The target is the bacterial hydrogenase assembly protein HupF.

Target sequence: MCLSVPSKIIAIDDDDLSVTVESLGVQRKVSRHLYMEPLAIGDYVLIHIGFVMNKIDKADAELSLALYQEMIDKLEDGNEPCSI

Starting minibinder sequence: SIAALRQHERHFVMTINFLLNNPVSSEKMRAALKNLIIGMQIIARVEGVDLEERIQRYLDIAEGRDFSKQELIDLKNLARELIRKAVEKVRAAQ

Modelled complex:
């Protein structure tokens, strides 16, 4: 998962301080041990090495994901997209 | 890991090159640049690379106005410098 590609929180597990996120159709479970502010289902975050590092603005996240989808659609003849 | 850092570099460069070479709305460009620059800040902080103030100046731009083409080129170069220095930090700690 590329650090600057936003991930949406779709589940929160308070027992082990983890969240399940979805980005570009891929789901994974990551730790929120390093992020001390409240998180909710539907929040967008940036993930680094399996940890939530930042919460980002929802509008910015949605616009960024739209751009990344455009990039994926147009890179048929170019470089491969970031591996997620 | 070094491989993960190189993957982040490819993503930063690819995104900026896309913005340089394709028509993108102001709102999409600024949103993508904000998230990209926050990602650069995270790497600088985690790897102990002394670039946080220089990176912050670009975040300030993204929050206030559109980037010029030269500013995009400069940001791409800063991203490459960040990753080069981050790799050096990882190698020195091994």

All structures and binding outcomes described here are computed predictions, not measurements.

Adding F18E/I42F to the starting binder should make binding far weaker. In binder helix 1, Phe18 lies against target Leu67, Glu70, Met71 and Lys74, whereas Glu18 keeps only the Met71 contact and forms a salt bridge with Lys74. In helix 2, Phe42 loses the contacts that Ile42 makes with target Leu46 and Asn54. Poorer nonpolar packing is a likely cause, though either substitution could be responsible. The starting design remains the running best.

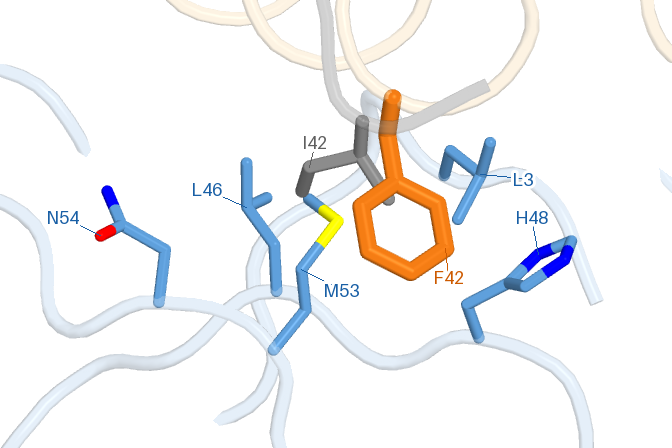
Binder substitution I42F beside target Leu3, Leu46, His48, Met53 and Asn54, with the old side chain in gray, the new one in orange and target residues in blue. Here and below, any dashes link polar atoms that lie close in one sampled model; the description keeps to bonds found in a majority of the models.

Binding-wise, the F18W variant is predicted to be improved. Binder Trp18 gives up target Leu67 and Glu70 but stays on Met71 and Lys74. Nearby, target Tyr68 gains a hydrogen bond from binder His11 and a contact with binder Thr15. The broad indole may suit the flexible methionine and lysine side chains, or the benefit may come from the adjustment around Tyr68. F18W is carried forward.

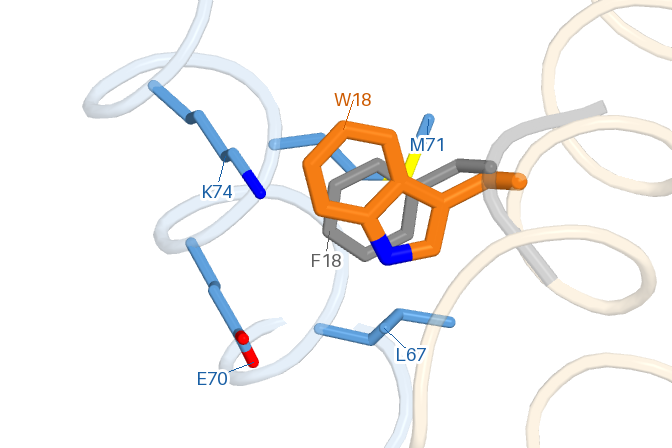
Binder substitution F18W with target Leu67, Glu70, Met71 and Lys74.

For H8F/A31K, the predicted effect on binding is strongly unfavorable. Binder Phe8 keeps target Leu3 but loses Cys2. Binder Lys31 gains a salt bridge to target Asp60, but the backbone hydrogen bond from this position to target Ser64 disappears. A long side chain may fit poorly so near the target helix despite the charge pairing, although the substitutions are not tested separately. Neither is kept.

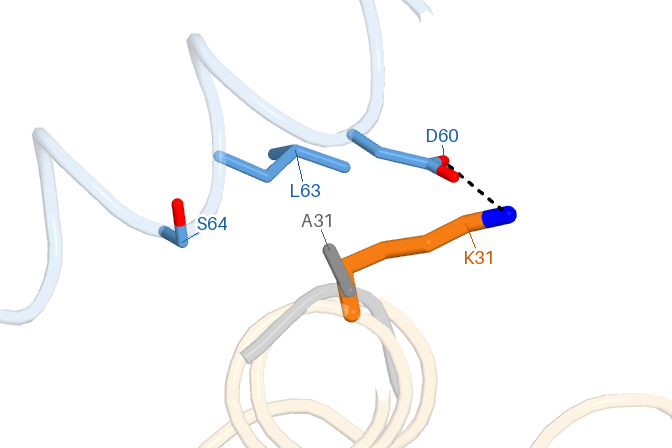
Binder substitution A31K with target Asp60, Leu63 and Ser64.

The A32V/K85Q variant is expected to bind the target better than the running best. Binder Ala32 offers only a backbone hydrogen bond to target Ser64, whereas Val32 nestles against Ser64, Leu67 and Tyr68. Binder position 85, in helix 4, has no lasting contact with the target as either lysine or glutamine. Valine filling a small hydrophobic space is thus the likelier explanation, but it is not isolated. Both substitutions are carried forward.

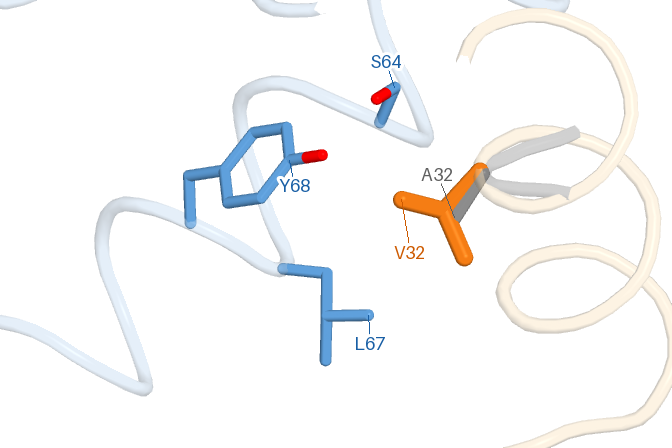
Binder substitution A32V with target Ser64, Leu67 and Tyr68.

Introducing W18F/V32A into the running best should weaken binding. Binder Phe18 regains target Leu67 and Glu70, but Ala32 only grazes Ser64, Leu67 and Tyr68, and binder Thr15 leaves Tyr68. Because Gln85 is still present, the decline suggests that Trp18, Val32 or both underlie the earlier gains. The running best is retained.

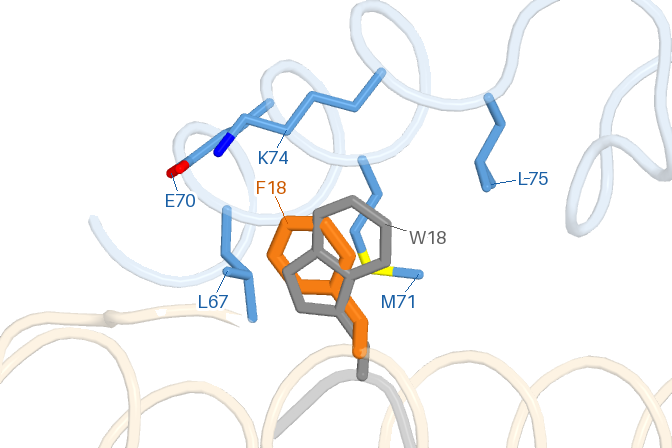
Binder substitution W18F with target Leu67, Glu70, Met71, Lys74 and Leu75.

In terms of predicted binding, the E47Y variant is essentially unchanged. Binder Glu47 does not consistently reach the target, while Tyr47 rests against target His48 and hydrogen-bonds to it. Binder Ile42 loses its own contact with His48, so the gain and loss may cancel. The substitution is not adopted here.

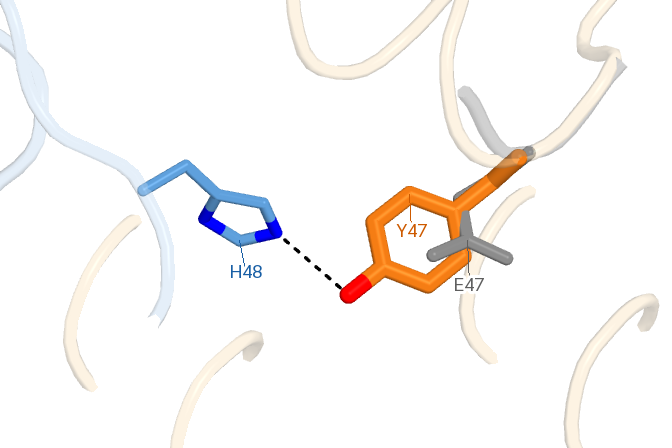
Binder substitution E47Y with target His48.

The computed effect of A31H is strongly unfavorable for binding. Binder Ala31 sits against target Asp60 and Leu63, but with histidine there the binder cannot be placed reliably, so no new contacts can be described. The imidazole ring is plausibly too large for a site that accommodates a methyl group. Ala31 stays.

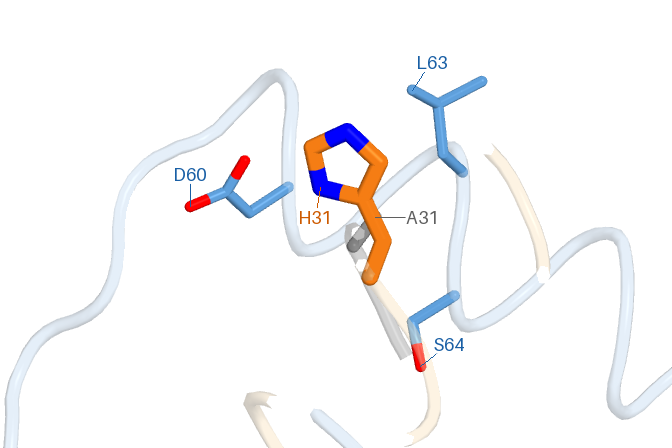
Binder substitution A31H with target Asp60, Leu63 and Ser64.

The E27D/K34M variant is predicted to bind the target far worse. In the running best, binder Glu27 touches target Leu63, and binder Lys34 lies against target Asp60 and forms a salt bridge with it. The variant yields no dependable bound arrangement. Aspartate has a shorter reach and methionine cannot pair with a charge, so either change could contribute. Both are discarded.

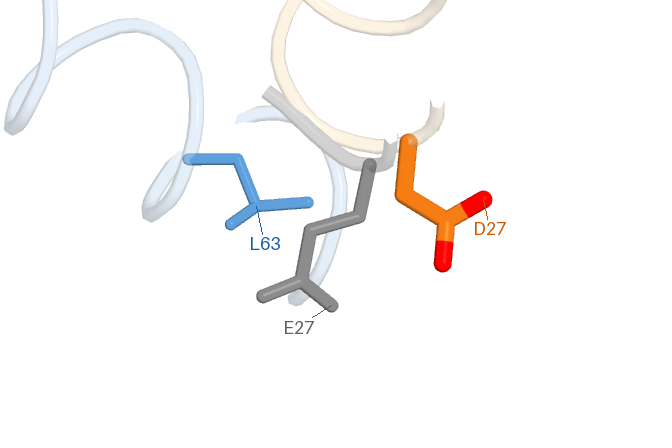
Binder substitution E27D with target Leu63.

Adding R45M to the binder should make little difference to binding. Binder Arg45 only brushes target Met53 and Asn54, and Met45 keeps a similarly faint contact with Met53. The position appears peripheral in this design, and arginine is retained.

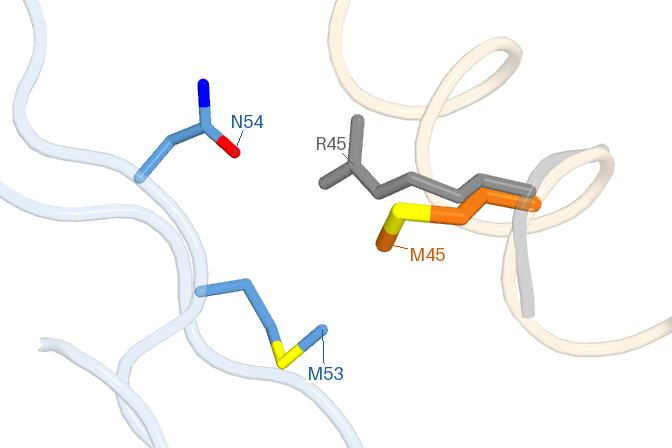
Binder substitution R45M with target Met53 and Asn54.

Modelled binding of the I38Y/I42H variant is greatly impaired. Binder Tyr38 keeps target Leu46 but trades Asn54 for Ile56, while His42 loses Leu46 and Asn54. Binder His8 also parts from target Cys2, and binder Val46 from target His48. Branched aliphatic side chains probably fit this largely nonpolar strand surface better than polar rings do, though the individual effects are unresolved. Both isoleucines stay.

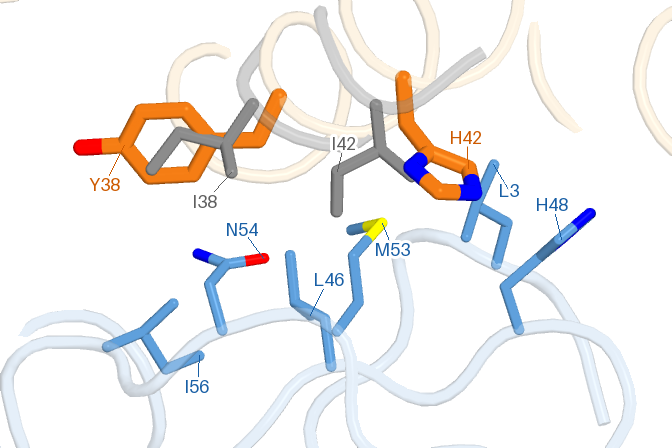
Binder substitutions I38Y/I42H with target Leu3, Leu46, His48, Met53, Asn54 and Ile56.

For H11R, the expected effect on binding is neutral. Binder His11 contacts target Cys2, Tyr68 and Cys82 and hydrogen-bonds to Tyr68, whereas Arg11 keeps only the cysteines. The backbone hydrogen bond from binder Leu36 to target Ser4 is also lost. The contacts do not explain why these losses cost so little. His11 is retained.

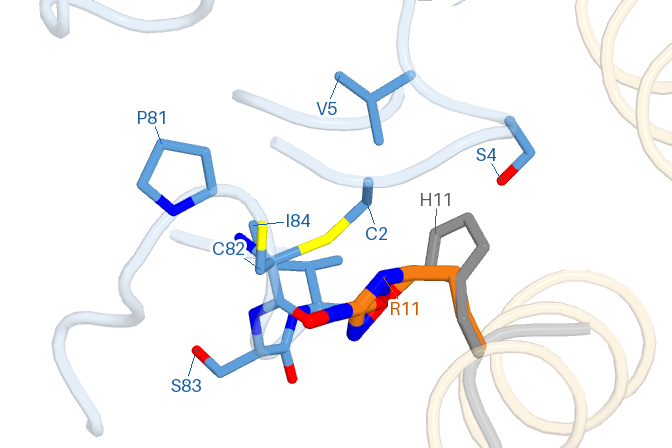
Binder substitution H11R with nearby target residues, including Cys2, Ser4, Val5, Pro81 and Cys82.

The H8N/E47Y variant is predicted to bind the target better. Where binder His8 leans on target Cys2 and Leu3, Asn8 hydrogen-bonds to the Leu3 backbone, and Tyr47 again engages target His48. Binder Gln7 and His11 gain target Cys2 and Val5, respectively, and binder Asn35 bonds to the backbone of target Asp60. In exchange, His11 loses its bond to Tyr68, and binder Ile42 and Val46 leave His48. Since E47Y alone is neutral, the gain appears to need Asn8, alone or together with Tyr47. Its small amide may suit the accessible backbone of the target loop. This variant becomes the running best.

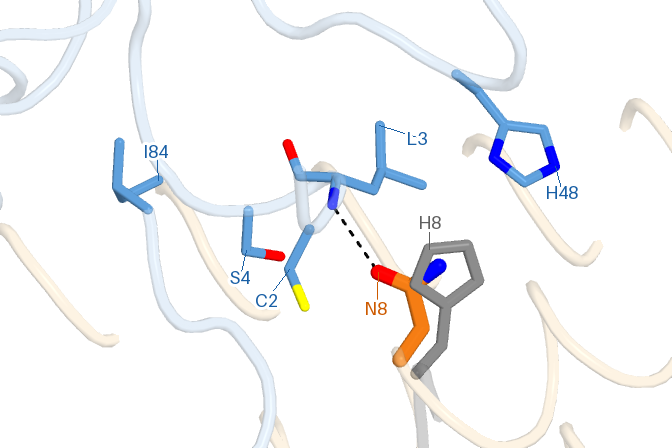
Binder substitution H8N with target Cys2, Leu3, Ser4, His48 and Ile84.

Introducing N8M/A31F should make binding far weaker. No trustworthy complex emerges, so the explanation rests on the old contacts. Methionine cannot reproduce the hydrogen bond from binder Asn8 to the target Leu3 backbone, and Phe31 probably crowds target Asp60 and Leu63, as proposed for histidine. Neither substitution is kept.

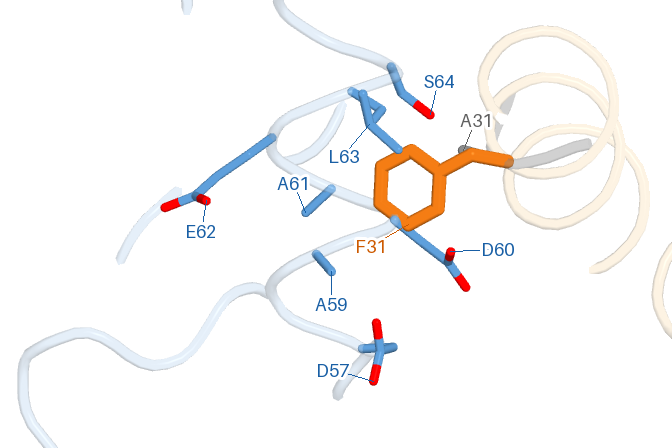
Binder substitution A31F, with the variant superimposed on the earlier design's pose, near target residues including Asp60, Leu63 and Ser64.

Binding-wise, the H11R/A31K variant is predicted to be severely impaired. Binder Arg11 keeps target Cys2 but loses Val5, Tyr68 and Cys82. Binder Lys31 again pairs with target Asp60 while losing the backbone bond to Ser64, and binder Val24 and Lys28 come away from target Leu67 and Leu63, respectively. H11R alone is neutral in an earlier background, which points to Lys31 as the main liability. The running best stands.

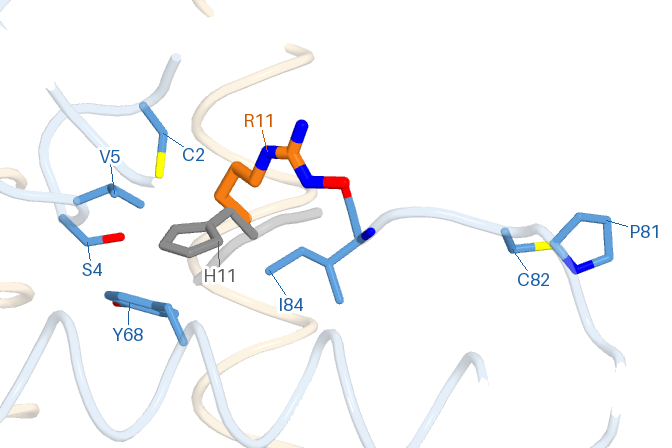
Binder substitution H11R with target Cys2, Ser4, Val5, Tyr68, Pro81, Cys82 and Ile84.

The modelled effect of N8H/V32A is unfavorable for binding. Binder His8 returns to target Cys2 and Leu3 without the hydrogen bond to the backbone. Binder Ala32 keeps its backbone bond to target Ser64 but lacks valine's packing against Ser64, Leu67 and Tyr68. Either loss could account for the decline, and Asn8 and Val32 both stay.

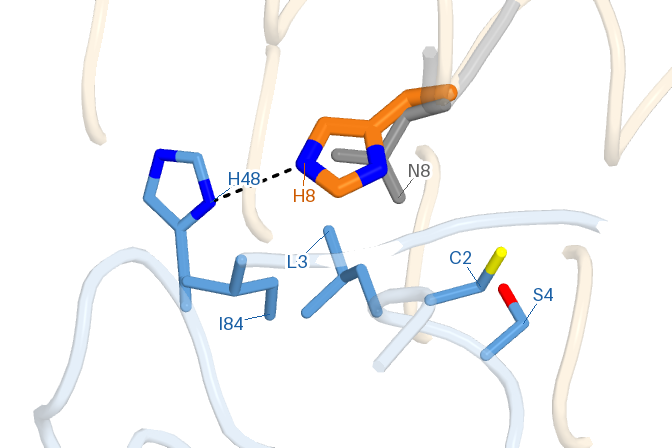
Binder substitution N8H with target Cys2, Leu3, Ser4, His48 and Ile84.

The H11N/W18F variant is expected to bind the target about as well as the running best. Binder Asn11 keeps target Cys2 and Cys82 but loses Val5 and Tyr68, while Phe18 adds target Leu67 and Glu70 to Met71 and Lys74. The earlier advantage of tryptophan may depend on its neighbors, or the two substitutions may offset each other. The variant is not adopted.

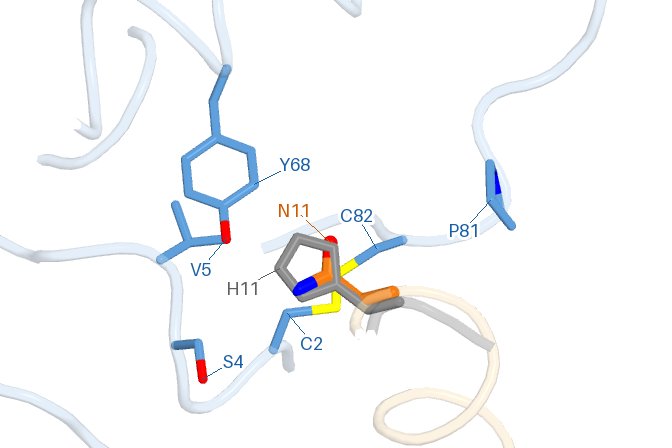
Binder substitution H11N with target Cys2, Ser4, Val5, Tyr68, Pro81 and Cys82.

The best design overall carries H8N/F18W/A32V/E47Y/K85Q. It is predicted to bind far better than the starting design, and its interface is modelled with confidence.

Final sequence: SIAALRQNERHFVMTINWLLNNPVSSEKMRAVLKNLIIGMQIIARVYGVDLEERIQRYLDIAEGRDFSKQELIDLKNLARELIRQAVEKVRAAQ

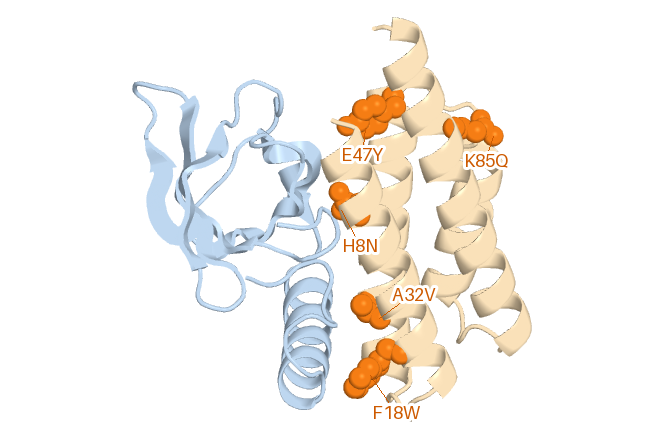
The whole final complex, with the target in pale blue, the binder in pale orange and the side chains that differ from the start as orange spheres.

The predictions favor a binder whose helices 1 and 2 cover the target helix from Asp60 to Lys74, the N-terminal loop and the neighboring strands. Against the target helix, they favor a small alanine at binder position 31, a compact hydrophobic valine at 32 and an aromatic ring at 18, where tryptophan helps in the starting design and phenylalanine is tolerated alongside Asn11. Binder Glu27 and Lys34, tested only together, are best kept facing target Leu63 and Asp60. On the strands, the preference is for isoleucines at binder positions 38 and 42. At the loop, it is for Asn8 bonding to the target Leu3 backbone, accompanied by Tyr47 on target His48. Binder positions 11 and 45 tolerate the single substitutions tried.

The predictions most consistently disfavor large side chains at binder position 31, even one that adds a salt bridge. They also disfavor the paired substitutions that put rings in place of the isoleucines, shrink Val32 or remove the charge of Lys34.